A phenylalanine sits on a strand of the Mobiluncus ribonuclease VapC, with a second aromatic ring close by and acidic residues just beyond. This patch is the site for our nanobody.

Target sequence: MTLVVDASVIAEVVMGTDKGILFARDLRHDRLAAPNIIVAEVTQVVRKNTLRGTIPDERARFGLENFAALNIFLFDMEDFMVEAWELRHHVTAYDAIYVVLARQLKSRLLTMDQRLVEAAPDCAFLP

Starting nanobody: DVQLQASGGGSVQAGGSLRLSCVASQNIFESASAGWYRQVPGSQRERVALIWYESTSYAGSVEGRFTISRDNAKNSIYLQMNNLKPEDSAVYYCRATLRNKYWGQGTQVTVSS

Structure prediction before any mutation:
């Protein structure tokens, strides 16, 4: 099945947390998609955790190097900018890109962000 | 490098149909994000249809009238355009995105009243 995933989910996978291990197992049979901004968002989450001492540098590097093995198809944000802008009264542009992609692909959006689920309940859901 | 060749354009009366074809020089459409875009001179190119694996989507202006499809054996995607309107007149381009973006040369569609 096609599934759009956001950084809240994928950062857990990259960092190898208990939730991330569960996500990696549960998502292995899904065809994963995300907007290309996800790479910066995941890197930032990993950076914050490394600087805070929550994970060691070598685990962070290993996780980021293995990001490609997740086989997430990355869509260009440019293809969705105008539709995302149309949602400007409801969600941030960053969240809007994920919502628009999920709607375009007729798929669901897996997120750990309750506020996003409340803003786009037609497609967004919690693990 | 991948080359895309679009064809199938032409002139048709309003209410008519056309089928556009786009052939790739390599087997790319099985996994690429592919689509059809159109452009009227002096305007921005707009996406009219997208296909990625089993997922398809359409611009609102063409939904219900246009159908994108793929034939992996022929390295091709298609755009079936039904109930054509004069405002559908444009140059139509195919695109595929995998690692790089690839564009076809375009094929002219002209719909007369």

Numbering runs sequentially along each chain, without an antibody scheme. That phenylalanine is the target's Phe73. At the start, binder Trp52 rests against it and against target Thr2, Arg31, Ala33, Phe75 and Leu105, while binder Arg47, Arg95 and Lys101 pair with the acidic residues. All structures and binding effects here are computed and would need confirming by experiment.

Problem: Does T97D make the nanobody stick better to VapC?

Solution: Yes, predicted binding improves. In CDR3, Thr97 only grazes target Phe73, whereas Asp97 puts a negative charge near target Asp76. The binder also loses Glu54's hydrogen bond to target Thr2 and Arg95's salt bridge to target Asp79. These contacts don't explain the gain, but the mutant becomes the current lead.

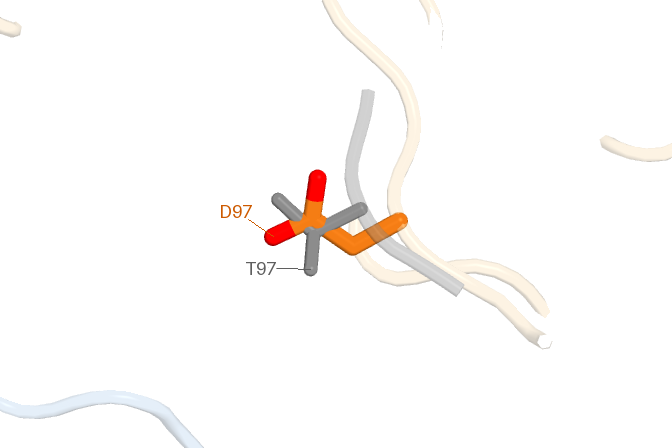
T97D, with the old side chain gray and the new one orange; target residues, blue in close-ups, are too distant to appear here. Only one of the repeated predictions is pictured each time, with dashes for its possible hydrogen bonds; the text counts only contacts that most of the models share.

Problem: Is binding lost with A32F/L98P?

Solution: Yes, predicted binding declines sharply. Ala32 in CDR1 and Leu98 in CDR3 only brush target Phe73, and the mutant cannot be placed reliably. The added ring or proline's rigid backbone may distort a loop. We keep the current lead.

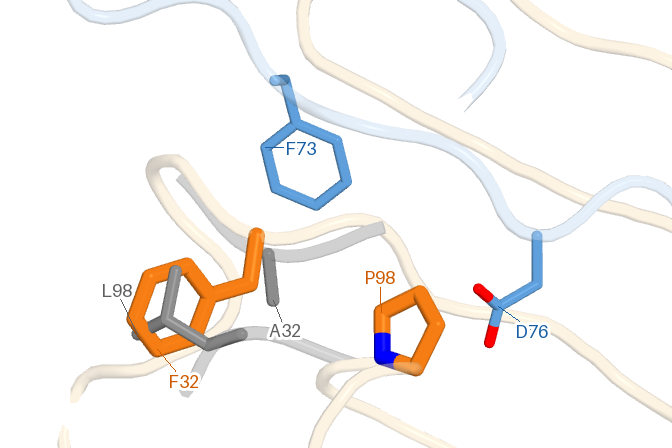
A32F/L98P laid onto the current lead's pose, with target Phe73 and Asp76.

Problem: Is S33V likely to strengthen binding?

Solution: No, it is predicted to weaken it. Like serine, valine at this CDR1 position lies against target Phe73 and Phe75, and binder Arg47 even gains a salt bridge to target Glu83. The space beside the rings may be too tight for a branched side chain.

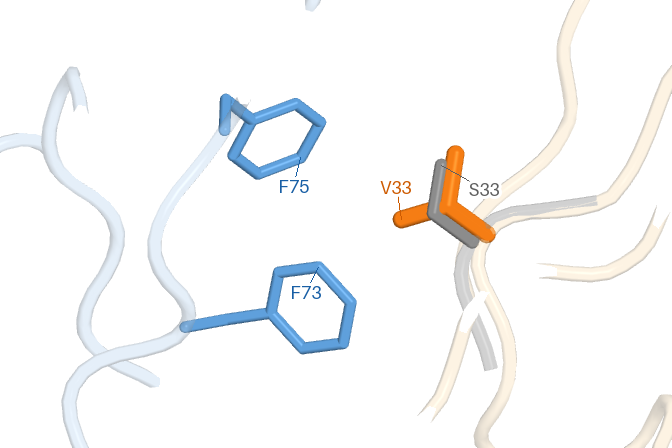
S33V beside target Phe73 and Phe75.

Problem: How does S33A/W52F change affinity for the target?

Solution: It raises the computed affinity, and both mutations join the current lead. Binder Ala33 keeps serine's contacts with target Phe73 and Phe75. In CDR2, Phe52 gives up target Arg31 and Ala33 but holds Thr2, Phe73, Phe75 and Leu105, while binder Arg95 gains a salt bridge to target Asp76. Compact nonpolar groups may fit this patch better, though neither mutation can take sole credit.

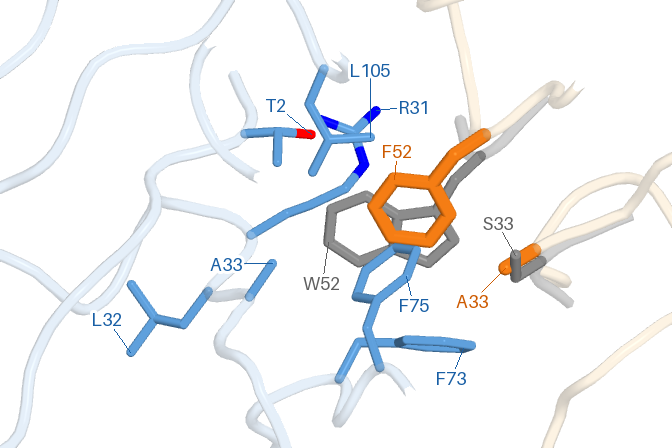
S33A/W52F among target Thr2, Arg31, Ala33, Phe73, Phe75 and Leu105.

Problem: Would Y53P/T56N/S57T hurt the binder's grip?

Solution: Yes, the modelled grip is far weaker. In the current lead's CDR2, Tyr53 leans on target Arg31, Thr56 makes a backbone hydrogen bond to target Lys106, and Ser57 meets target Gln104. The mutant has no dependable bound structure, perhaps because proline reshapes the loop, although any of the three could be responsible.

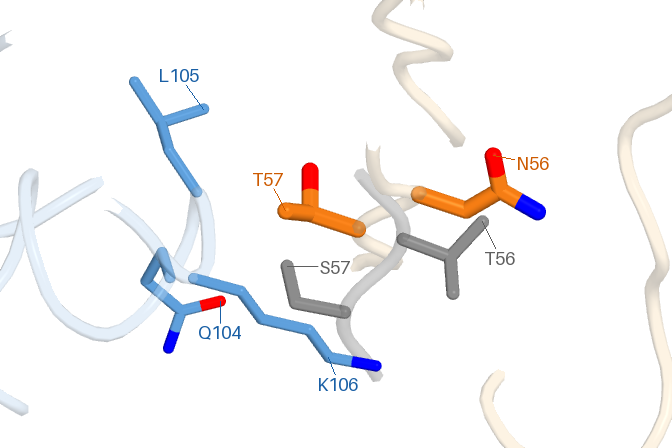
T56N and S57T with target Gln104, Leu105 and Lys106.

Problem: Does S57L alone make the binder hold on better?

Solution: No, predicted binding is much worse. Binder Ser57 sits against target Gln104, and with leucine there, no convincing complex emerges. A branched, purely hydrophobic group may be a poor neighbor for that polar amide.

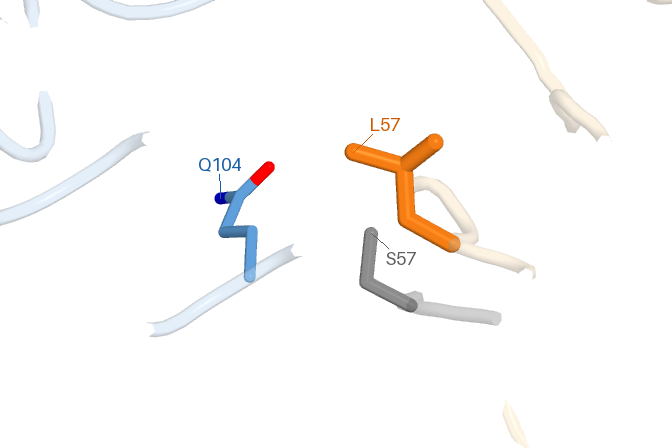
S57L next to target Gln104.

Problem: Does F52G/L98F cost the binder any affinity?

Solution: Yes, computed affinity falls steeply, and the binding position becomes uncertain. Glycine removes the binder ring that covers target Thr2, Phe73, Phe75 and Leu105, whereas binder Leu98 hardly reaches target Phe73. The missing ring is the likelier cause, though it is not tested alone.

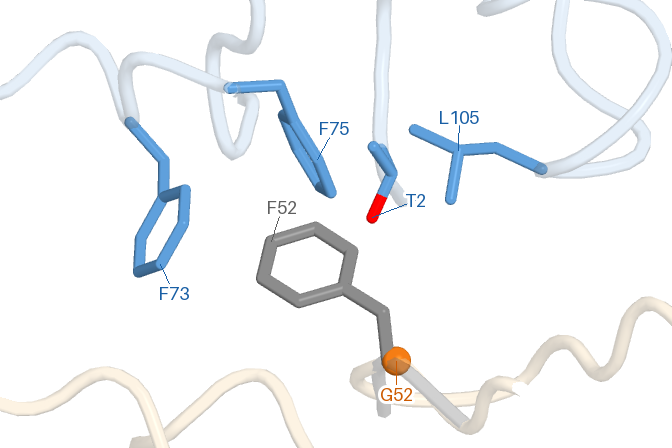
F52G laid onto the current lead's pose, with target Thr2, Phe73, Phe75 and Leu105.

Problem: Is S31N/S55T/L98R likely to tighten binding?

Solution: No, the prediction is about neutral, so the current lead stays. In CDR2, Thr55 preserves serine's packing on target Leu105 and its hydrogen bond to that residue's backbone, plausibly because both carry a hydroxyl. It also reaches target Lys106, and binder Ser57 gains a hydrogen bond to the backbone of target Gln104. Binder positions 31 and 98 still only skim target Phe73.

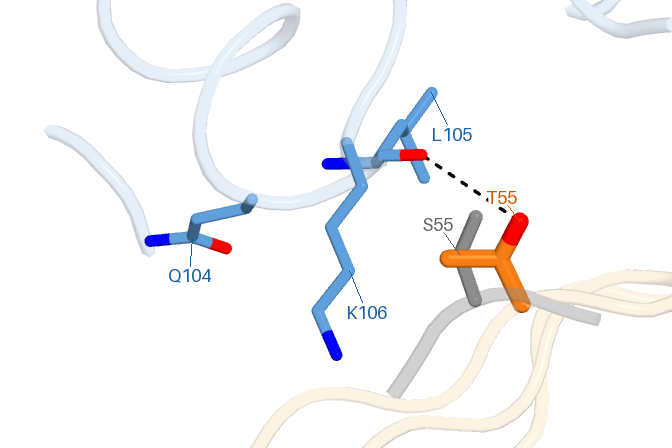
S55T with target Gln104, Leu105 and Lys106.

Problem: What does S31Y/F52Y/D97S do to affinity?

Solution: It lowers the predicted affinity greatly. Binder Tyr52 keeps phenylalanine's partners, while Tyr31 and Ser97 scarcely meet target Phe73. In the binder's framework, Arg47 gains contact with target Phe80 but loses its salt bridge to Asp79 and hydrogen bond to Gln104. Those losses may matter, but cannot be traced to one mutation.

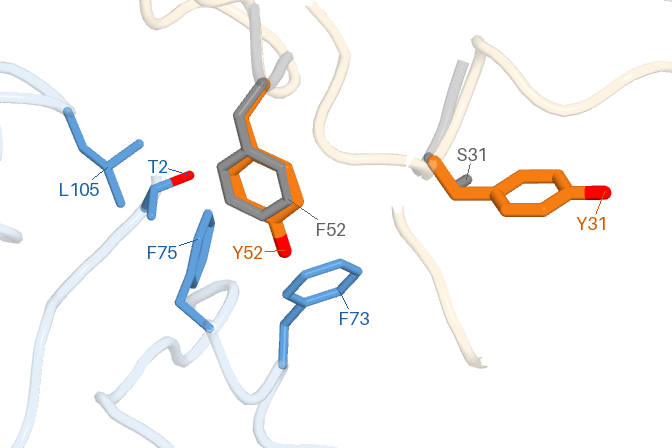
S31Y and F52Y with target Thr2, Phe73, Phe75 and Leu105.

Problem: Would S31I/A33W/D97Y loosen the binder's hold?

Solution: Yes, binding is expected to weaken severely, and no reliable complex is found. Binder Ser31 is peripheral, but Ala33 sits directly against target Phe73 and Phe75, where tryptophan probably lacks room. Swapping binder Asp97 for a large ring near target Asp76 may add to the crowding.

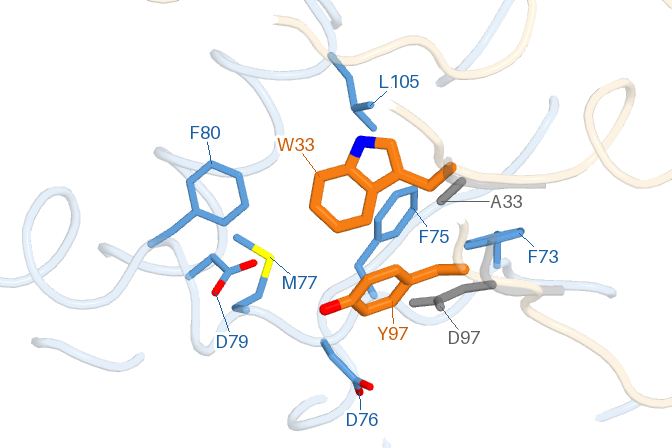
A33W and D97Y with target Phe73, Phe75, Asp76, Asp79 and their neighbors.

Problem: Does D97Y by itself improve binding?

Solution: No, predicted binding is far worse, with no trustworthy placement. Removing the like-charge pairing with target Asp76 sounds helpful, but tyrosine may be too bulky here. The previous mutant's loss therefore need not come from its tryptophan.

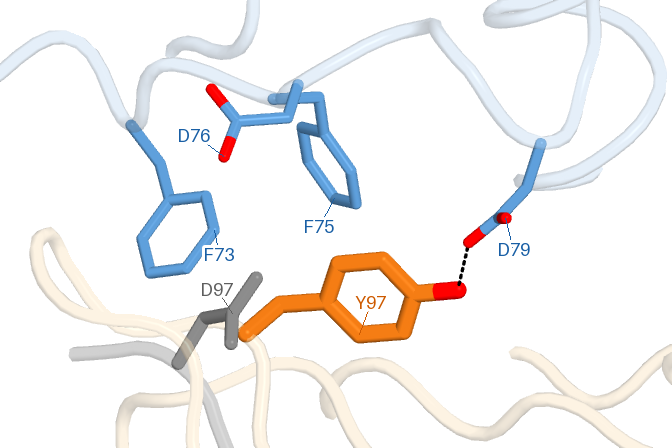
D97Y with target Phe73, Phe75, Asp76 and Asp79.

Problem: Is binding lost with F52Y/D97T?

Solution: Yes, computed binding declines. Binder Tyr52 touches the same residues as Phe52, Thr97 again grazes target Phe73, and binder Arg95 regains its salt bridge to target Asp79. Undoing T97D could account for the drop, so the effect of tyrosine's hydroxyl remains unclear.

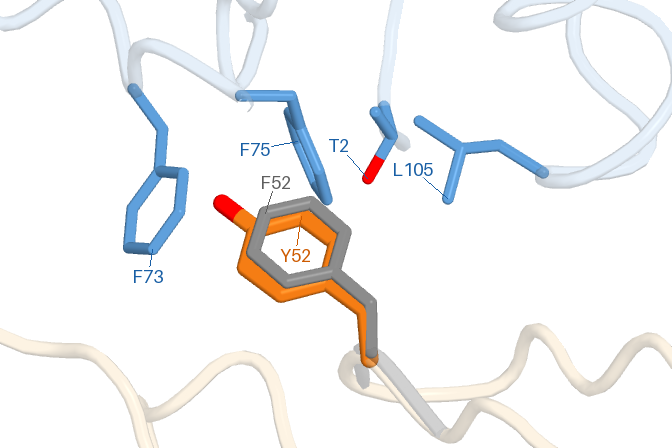
F52Y among target Thr2, Phe73, Phe75 and Leu105.

Problem: Is F52Y/S57K/K101R likely to strengthen binding?

Solution: No, it is predicted to weaken it drastically. Three binder contacts are altered together: Phe52 on the aromatic patch, Ser57 against target Gln104, and the salt bridge from Lys101 in CDR3 to target Asp76. Arginine keeps the charge but changes its geometry. Without a credible bound structure, the cause stays open.

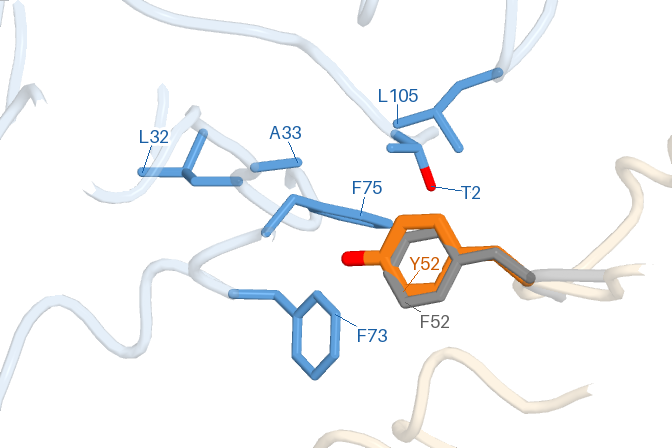
F52Y with target Thr2, Leu32, Ala33, Phe73, Phe75 and Leu105.

Problem: How does A32K/Y53D affect affinity?

Solution: Modelled affinity drops a long way, and the mutant finds no clear position. Aspartate might seem a natural partner for target Arg31, but it removes the ring of binder Tyr53 that rests there. Binder Lys32 also brings a charge toward hydrophobic target Phe73. Either could be costly.

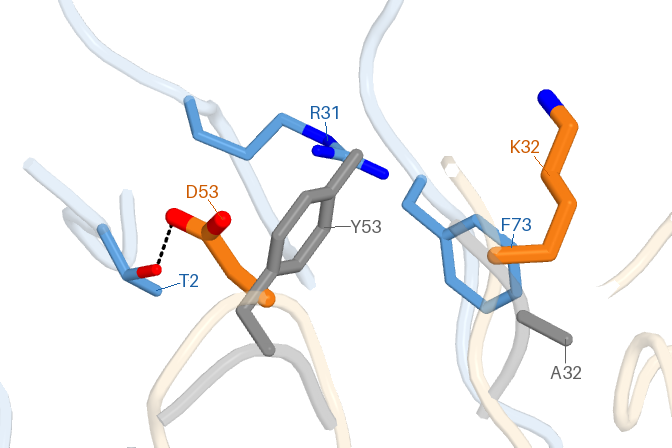
A32K/Y53D with target Thr2, Arg31 and Phe73.

Problem: Does N100E help the nanobody stick?

Solution: Yes, predicted binding improves, and this mutant becomes the current lead. Neither asparagine nor glutamate at this CDR3 position touches the target consistently, so the contacts offer no explanation.

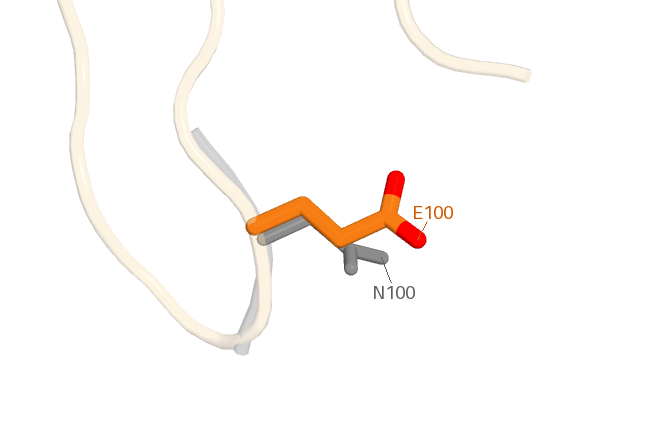
N100E, with no target residue near enough to draw.

Problem: Does binding suffer with E54N/S57H/L98T?

Solution: No, it is predicted to improve, and all three mutations are kept. In CDR2, Asn54 gives up glutamate's salt bridge to target Arg31, and neither it nor binder Thr98 makes a lasting contact. Binder His57 lies against target Gln104 as serine does. Its polar ring may suit that amide better than leucine, which suggests that size alone is not the limit here. The gain belongs to the trio together.

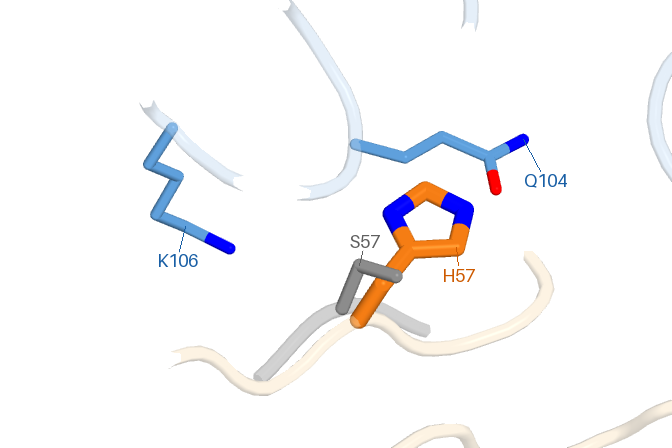
S57H with target Gln104 and Lys106.

This last mutant is the best design overall. It carries S33A/W52F/E54N/S57H/T97D/L98T/N100E, has a confidently modelled interface, and is predicted to bind far better than the starting nanobody.

Final sequence: DVQLQASGGGSVQAGGSLRLSCVASQNIFESAAAGWYRQVPGSQRERVALIFYNSTHYAGSVEGRFTISRDNAKNSIYLQMNNLKPEDSAVYYCRADTREKYWGQGTQVTVSS

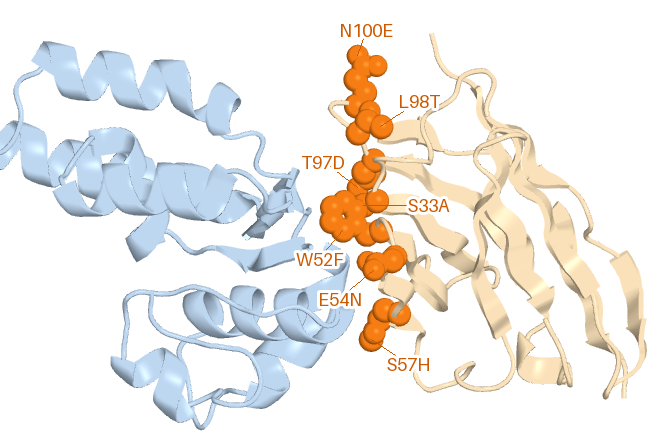
The final complex, with the target pale blue, the binder pale orange and the side chains that differ from the start as orange spheres.

So what does VapC want from a binder? Over target Phe73, Phe75 and Leu105, the predictions favor a compact nonpolar pair: a small residue at binder position 33 and an aromatic ring at 52, with alanine and phenylalanine the best combination tried. Along CDR2, the favored design rests Tyr53 on target Arg31, hydrogen-bonds Ser55 to the backbone of target Leu105, and uses Thr56's backbone to hold target Lys106. Serine or histidine at binder position 57 suits target Gln104.

The acidic stretch is met mostly by positive charge. Binder Arg95 and Lys101 pair with target Asp76, while framework Arg47 and Tyr37 engage target Asp79 through a salt bridge and a hydrogen bond. The predictions also favor binder Asp97 and Glu100, for reasons the contacts do not reveal.

On the binder, they argue directly against valine at 33, leucine at 57 and tyrosine at 97. Less firmly, since these mutations come in groups, they discourage adding prolines to the binding loops or stripping the rings from positions 52 and 53.